Antibody Fv design against a Catenuloplanes anti-sigma B factor antagonist

The target is the anti-sigma B factor antagonist from Catenuloplanes.

Target sequence: MPTTRILTRDGPACLEAVGEFDRDNHHEIAAAVRHAISRGHPHITLDLRGVTYLDASAVRTLMACRYLALAHGGGLRVLHANGVVAFVLDATGAGAALSWNG

Starting Fv: VH: QVQLVQSGAEVKKPGSSVKVSCKASGGTLSTHLVGWVRQAPGQGLEWVGSVLPKSGTTNYARKFQGRVTITADKSSNIAYMELTSLRFEDTAVYYCARVNPFPDLYEDDDDDDSLDVWGQGTTVTVSS VL: QSALTQPPSASGSPGQSVTISCTGTYNDPAMLDFISWYQQHAGKVPKLMIFEASKRPSGVPDRFSGSKSGNTASLTVSGLQAEDEADYYCSSNDFLKPRLVFGGGTKLTVL

Structure prediction before any mutation:
Amino acid sequence: MPTTRILTRDGPACLEAVGEFDRDNHHEIAAAVRHAISRGHPHITLDLRGVTYLDASAVRTLMACRYLALAHGGGLRVLHANGVVAFVLDATGAGAALSWNG
Amino acid sequence: QVQLVQSGAEVKKPGSSVKVSCKASGGTLSTHLVGWVRQAPGQGLEWVGSVLPKSGTTNYARKFQGRVTITADKSSNIAYMELTSLRFEDTAVYYCARVNPFPDLYEDDDDDDSLDVWGQGTTVTVSS
Amino acid sequence: QSALTQPPSASGSPGQSVTISCTGTYNDPAMLDFISWYQQHAGKVPKLMIFEASKRPSGVPDRFSGSKSGNTASLTVSGLQAEDEADYYCSSNDFLKPRLVFGGGTKLTVL
């Protein structure tokens, strides 16, 4: 049973994702990003240090969130992907676009 | 309820340029992807490129790179596609579309913003 | 990269069912979840018939249905009528480089 949380840290567009993200719950990332954008903060930082699992659908959601931020004149930057998460981002080809760092 | 209205048909000579407009009414283009798709006579649908109106971010199909410019006027709800160095094979109907490439980004239920909306098409004929 | 393959033609008699396939590549395994189907009569603008693989826009008859299995999306037209004779295109988005990807189209003939 995946347990996930999205936290606001150090500002309204500085988000931290915690837990496992897959096809059943990746929408929580999208909801948090939409909320930040709706409040006028399309320049979003998403910290993945607490993420223990991402599947391909969750990566697609990250790319879609970047797209939405760009559509509103901002962008999405991913921080602190580690271990298996960093591997998945590299294997899918999404890592370069998300400008993430370890 | 959203409608996309395109500029009228164009007849052009080889080597010239064409600029097609796409205006939204009953809604906005500014926060959606505006795509351009063409269809040559007897052929299928072919993606040309797209723009995000607010950021100006573009993505062009490889075969049009260097010949196409897609822009949007942030304030007027109008997008443009300009194609230069026209060739006979560029003869086609050119469609604009307001599309949702990631339908899971928008909230479910009663949100027609998730549905694609197409313009009526603009016939561009390249003839000497 | 991602590509969508359709048969060039399909046919059926009035009242029968016809299924049109759309096979994707495995470069983007989520691509089929977001397949759209367009109907285009000669000289007309494409009309959205199915989105998100199986959902119908308001006003599209329920005899048009979409499904997916494995690497193939399908459009099924049941109770075939003469006005269903048209070109049908599948379409999806490439999530790595957001762009529309179209199948080559299928000409449906009603016999």

Every structure and binding outcome here comes from computation, not experiment.

The first mutant, H:L105E, is predicted to weaken binding. (H: and L: mark the antibody's heavy and light chains, each numbered sequentially; target residues have no prefix.) In CDR-H3, the leucine rests against A64 and hydrogen-bonds through its backbone to R34. Glutamate yields no reliable model of the complex, perhaps because a charge is poorly suited to that nonpolar spot.

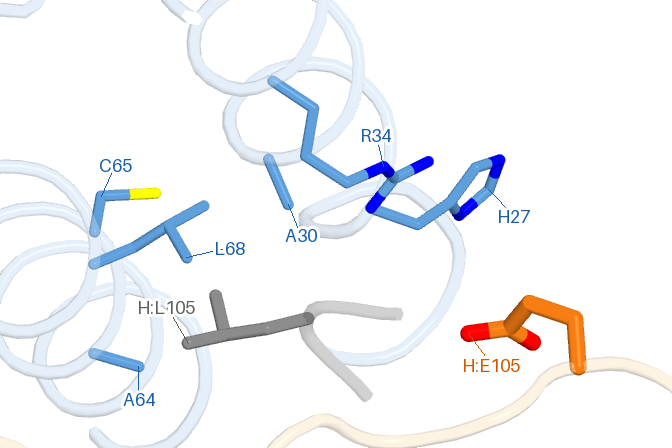
H:L105E overlaid on the earlier pose near A30, R34, A64 and L68, with the old side chain gray, the new one orange and target residues blue. Each close-up shows one of several predicted models, with close polar atoms joined by dashes; the text counts only contacts that most of the models share.

H:L52V comes out far worse in the prediction than the running best, still the starting design. This CDR-H2 leucine lies against Y67, L70 and A71 on a target helix. Valine is shorter and branches next to the backbone, so it may not reach them, though no dependable pose emerges to check this.

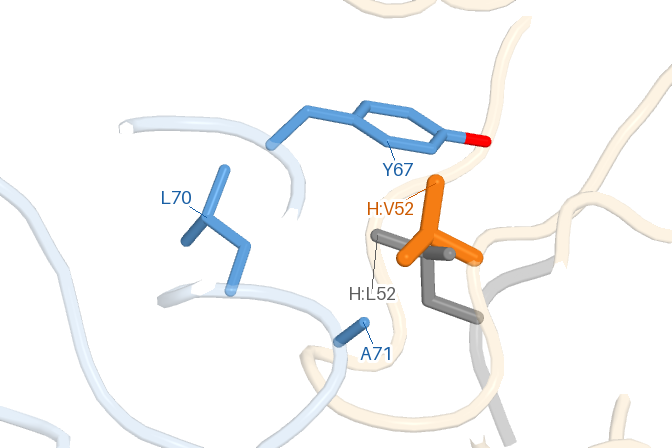
H:L52V overlaid on the earlier pose, with Y67, L70 and A71.

H:T31N probably impairs binding, going by the model. The CDR-H1 threonine touches the target's H72, and with asparagine the antibody has no convincing placement. Losing threonine's methyl group or branched shape could matter.

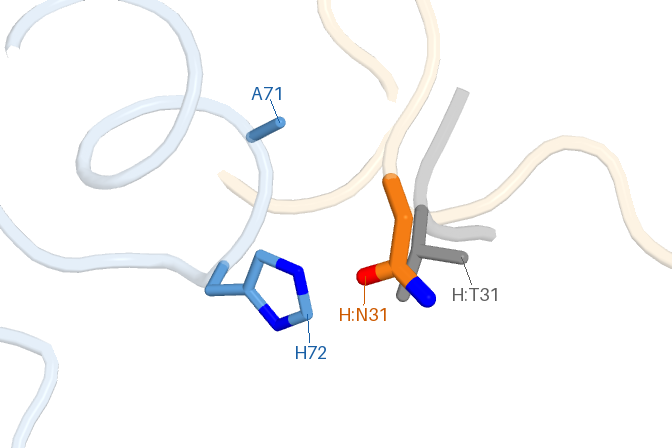
H:T31N beside the target's A71 and H72.

Predicted binding for H:T31L seems weaker than for the running best. Again the contact with H72 gives way to an uncertain pose. Since both a polar and a greasy replacement fall short, threonine's compact shape may count for more than polarity.

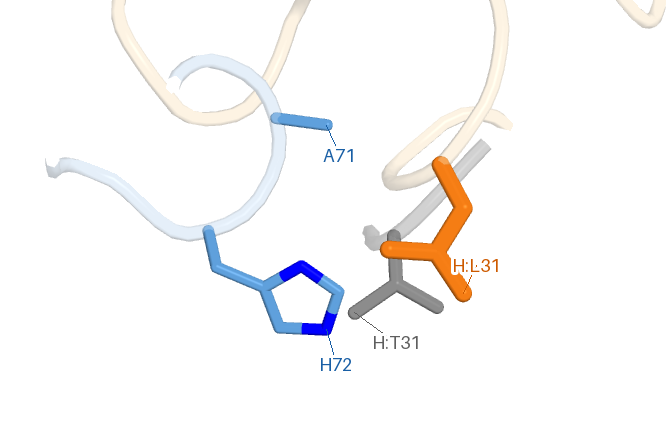
H:T31L beside the target's A71 and H72.

With H:K54A and H:T57Q together, both in CDR-H2, the modelled complex seems more tightly bound. The lysine lay against the target's H72; the alanine instead nestles against Y67 and A71, with a backbone hydrogen bond to Y67. H:T57 only grazed L70, and glutamine makes no lasting contact.

The antibody also shifts. The backbones of H:S30 and H:H32 now hydrogen-bond to Y67, and L:F95 packs against it, while H:T31 leaves H72, H:L33 leaves Y67 and H:L52 leaves L70. A small residue at H:54 plausibly lets the loops close around the tyrosine, but neither replacement is tested alone. Both carry forward in the new running best.

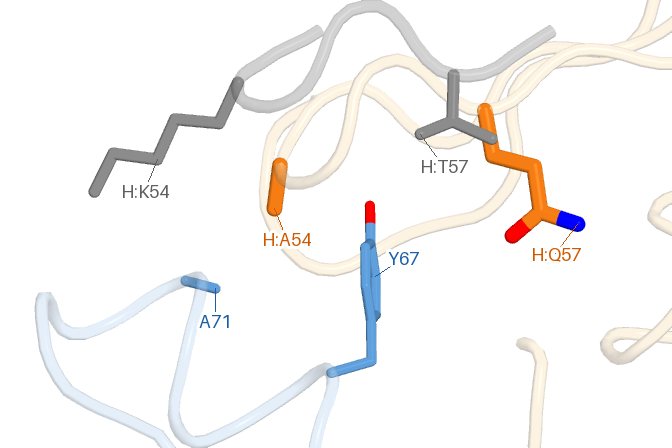
H:K54A and H:T57Q near Y67 and A71, with the old binder overlaid on the new pose.

Combining H:L52W with H:A54V is expected to weaken binding greatly. Both original residues touch Y67, and the alanine also touches A71 and supplies a backbone hydrogen bond. The mutant has no trustworthy pose. Extra bulk may crowd the tyrosine, although either replacement could be responsible.

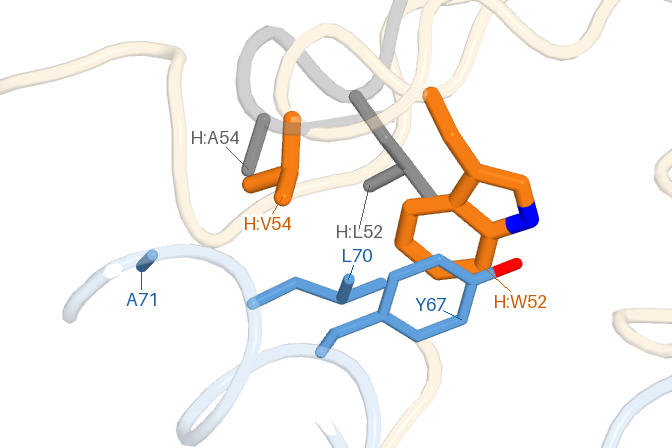
H:L52W and H:A54V with Y67, L70 and A71.

Set against the running best, the H:T31D and H:P53I double mutant is predicted to be much worse. H:T31 now sits against A71, and H:P53 in CDR-H2 just brushes Y67. No clear pose survives. Aspartate puts a charge by a nonpolar contact, and removing proline may loosen the loop, but these effects can't be separated.

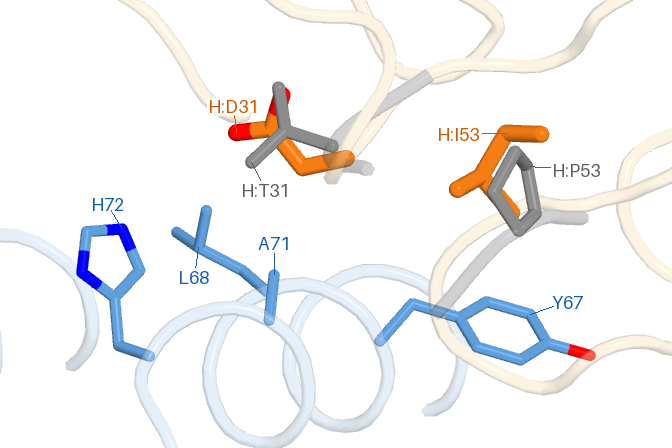
H:T31D and H:P53I with the target's Y67, L68, A71 and H72.

H:L105W probably makes no real difference to computed binding. Tryptophan keeps leucine's backbone hydrogen bond to R34 and adds packing against A30, A64, C65 and L68. There is apparently room for a large ring, but the contacts don't explain why filling it brings no gain. Leucine stays.

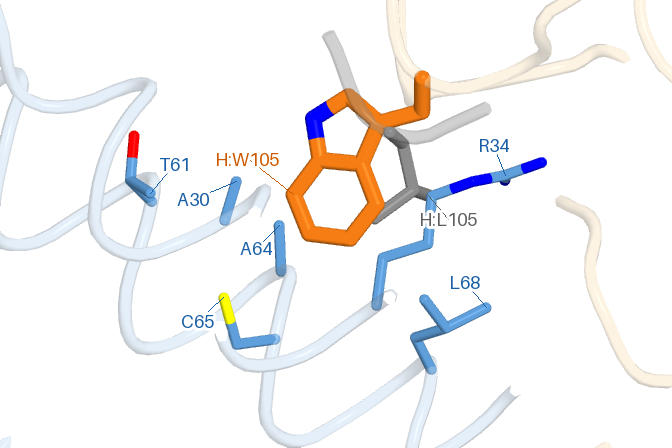
H:L105W among A30, R34, T61, A64, C65 and L68.

Modelled binding strength for L:F34Y seems level with the running best. The CDR-L1 phenylalanine lies against R60, and tyrosine does the same while adding a hydrogen bond to it. That bond may simply replace one with water. Phenylalanine is kept.

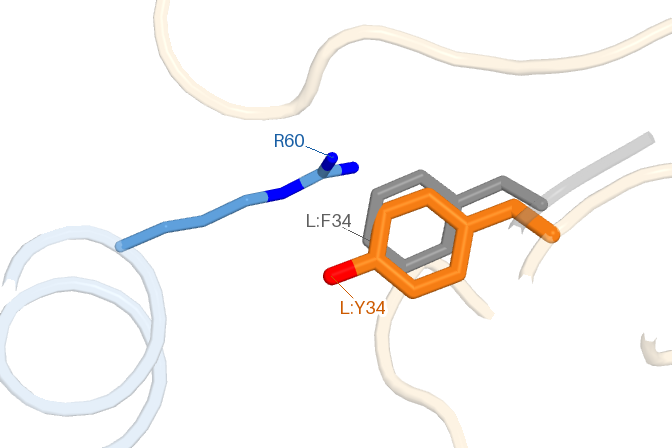
L:F34Y next to R60.

With H:L52N, the predicted complex seems far more loosely bound. Leucine's contact with Y67 is gone, along with any credible pose. Asparagine is similar in size and branching but polar, which suggests this position needs a hydrophobic surface.

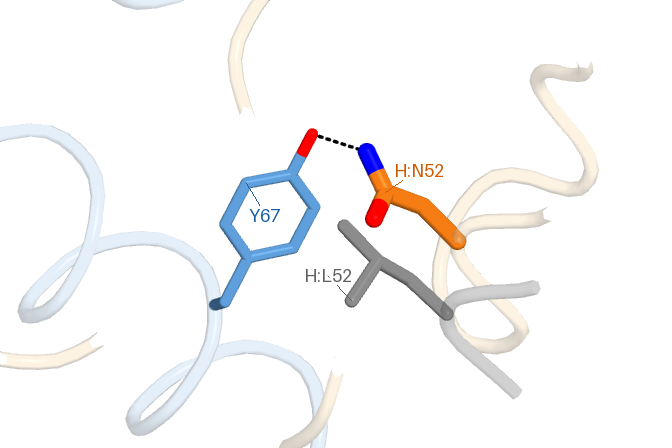
H:L52N next to Y67.

Pairing H:L29R in CDR-H1 with L:D94Y in CDR-L3 weakens predicted binding. The old residues only skim Y67 and R60, respectively, and neither new one holds a contact. The pose moves, giving H:D104 a salt bridge to R60 and bringing L:P98 against Y67, but the backbone hydrogen bonds from H:S30, H:H32 and H:A54 to Y67 all disappear. Those bonds seem to outweigh the gains, whichever replacement causes the move.

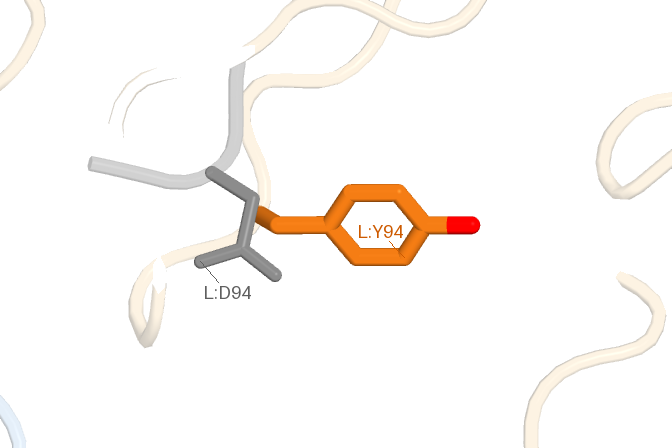
L:D94Y with the old binder overlaid on the new pose and no target residue near enough to draw.

H:L52I computes as worse than the running best. Isoleucine still touches Y67 as leucine does, yet the same backbone hydrogen bonds to Y67 are lost. Moving the branch closer to the backbone may be enough to upset the fit around the ring.

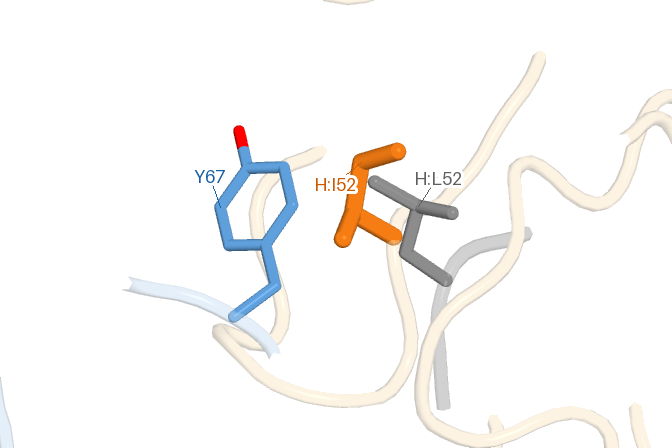
H:L52I next to Y67.

H:S55I probably improves binding in the model. In the running best, this CDR-H2 serine hardly reaches Y67, whereas isoleucine packs against both Y67 and L70, plausibly covering more of that hydrophobic patch. Elsewhere, H:L105 meets the target's H27, L:A30 meets A56, and L:D33 hydrogen-bonds to S57. This mutant becomes the running best.

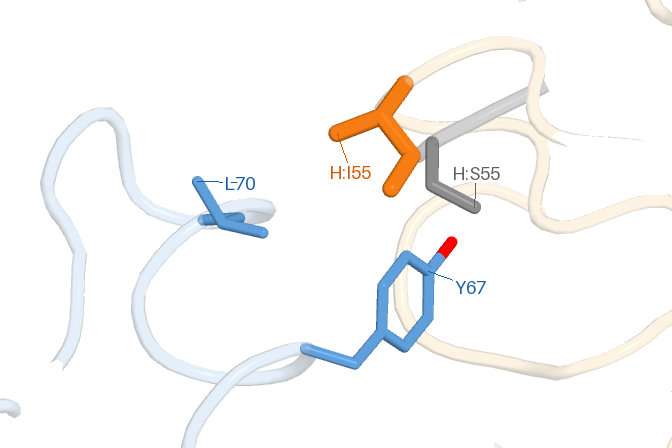
H:S55I with Y67 and L70.

Predicted binding for H:L52F with L:F95Y seems much weaker than for the running best. H:F52 still touches Y67. In CDR-L3, L:F95 contacts R60, M63, A64 and Y67, but tyrosine keeps only R60 and M63. The pose shifts: H:F102 reaches Y67, H:L105 reaches L68, and the H:D104 backbone hydrogen-bonds to R34. Meanwhile Y67 loses its backbone partners at H:S30, H:H32 and H:A54, which likely accounts for the drop, though it can't be pinned on one replacement.

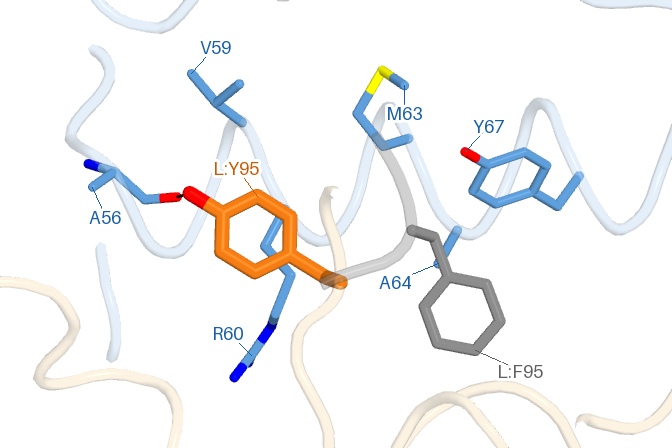
L:F95Y with A56, V59, R60, M63, A64 and Y67.

With H:N100D in CDR-H3, the computed complex seems more tightly bound. Both asparagine and aspartate make only glancing contact with R60, so the contacts don't explain the gain. Longer-range attraction to the arginine is one possibility. The replacement is kept.

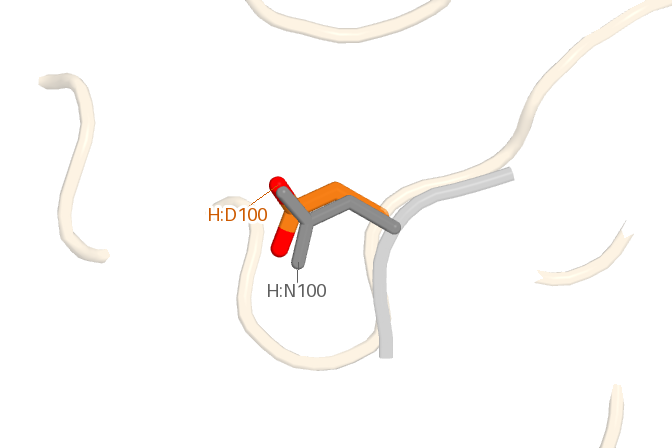
H:N100D, with no target residue near enough to draw.

The best design overall carries H:K54A, H:T57Q, H:S55I and H:N100D. It is predicted to bind far better than the starting Fv, with a confidently modelled interface.

Final Fv: VH: QVQLVQSGAEVKKPGSSVKVSCKASGGTLSTHLVGWVRQAPGQGLEWVGSVLPAIGQTNYARKFQGRVTITADKSSNIAYMELTSLRFEDTAVYYCARVDPFPDLYEDDDDDDSLDVWGQGTTVTVSS VL: QSALTQPPSASGSPGQSVTISCTGTYNDPAMLDFISWYQQHAGKVPKLMIFEASKRPSGVPDRFSGSKSGNTASLTVSGLQAEDEADYYCSSNDFLKPRLVFGGGTKLTVL

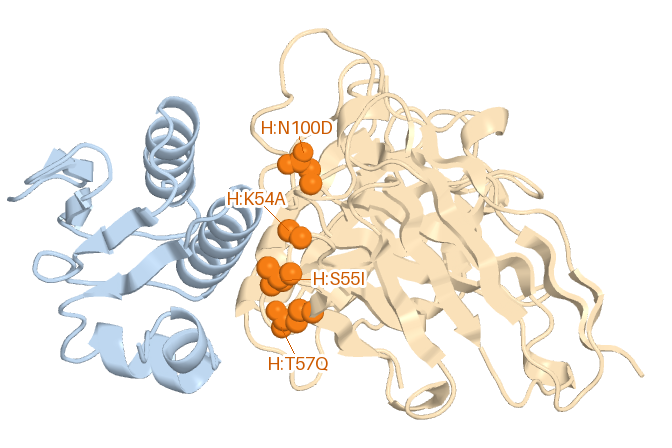
The whole final complex, with the target pale blue, the binder pale orange and side chains that differ from the start as orange spheres.

For this target, the predictions favor a close fit around Y67: backbone hydrogen bonds from H:S30, H:H32 and H:A54, with packing from H:L52, H:A54, H:I55 and L:F95. They favor leucine specifically at H:52, a hydrophobic side chain at H:55 that reaches L70, threonine at H:31 against L68 and A71, and probably a small residue at H:54.

Beside that core, H:F102 covers A30, R34, A64, C65 and L68, while L:L96 touches M63, G93 and A94. R60 takes aromatic packing from L:F34 and L:F95 and hydrogen bonds from L:N93 and the H:P101 backbone, with aspartate preferred over asparagine at H:100. L:D33 bonds to S57 and forms a salt bridge with R23, although L:K68 puts a like charge near that arginine. Several of these positions are never varied, so their roles rest on the model alone.

The predictions argue against glutamate at H:105, against the replacements tried at H:31 and H:52, and against anything that costs Y67 its backbone hydrogen bonds. Extra contacts alone, as with H:L105W or L:F34Y, need not improve predicted binding.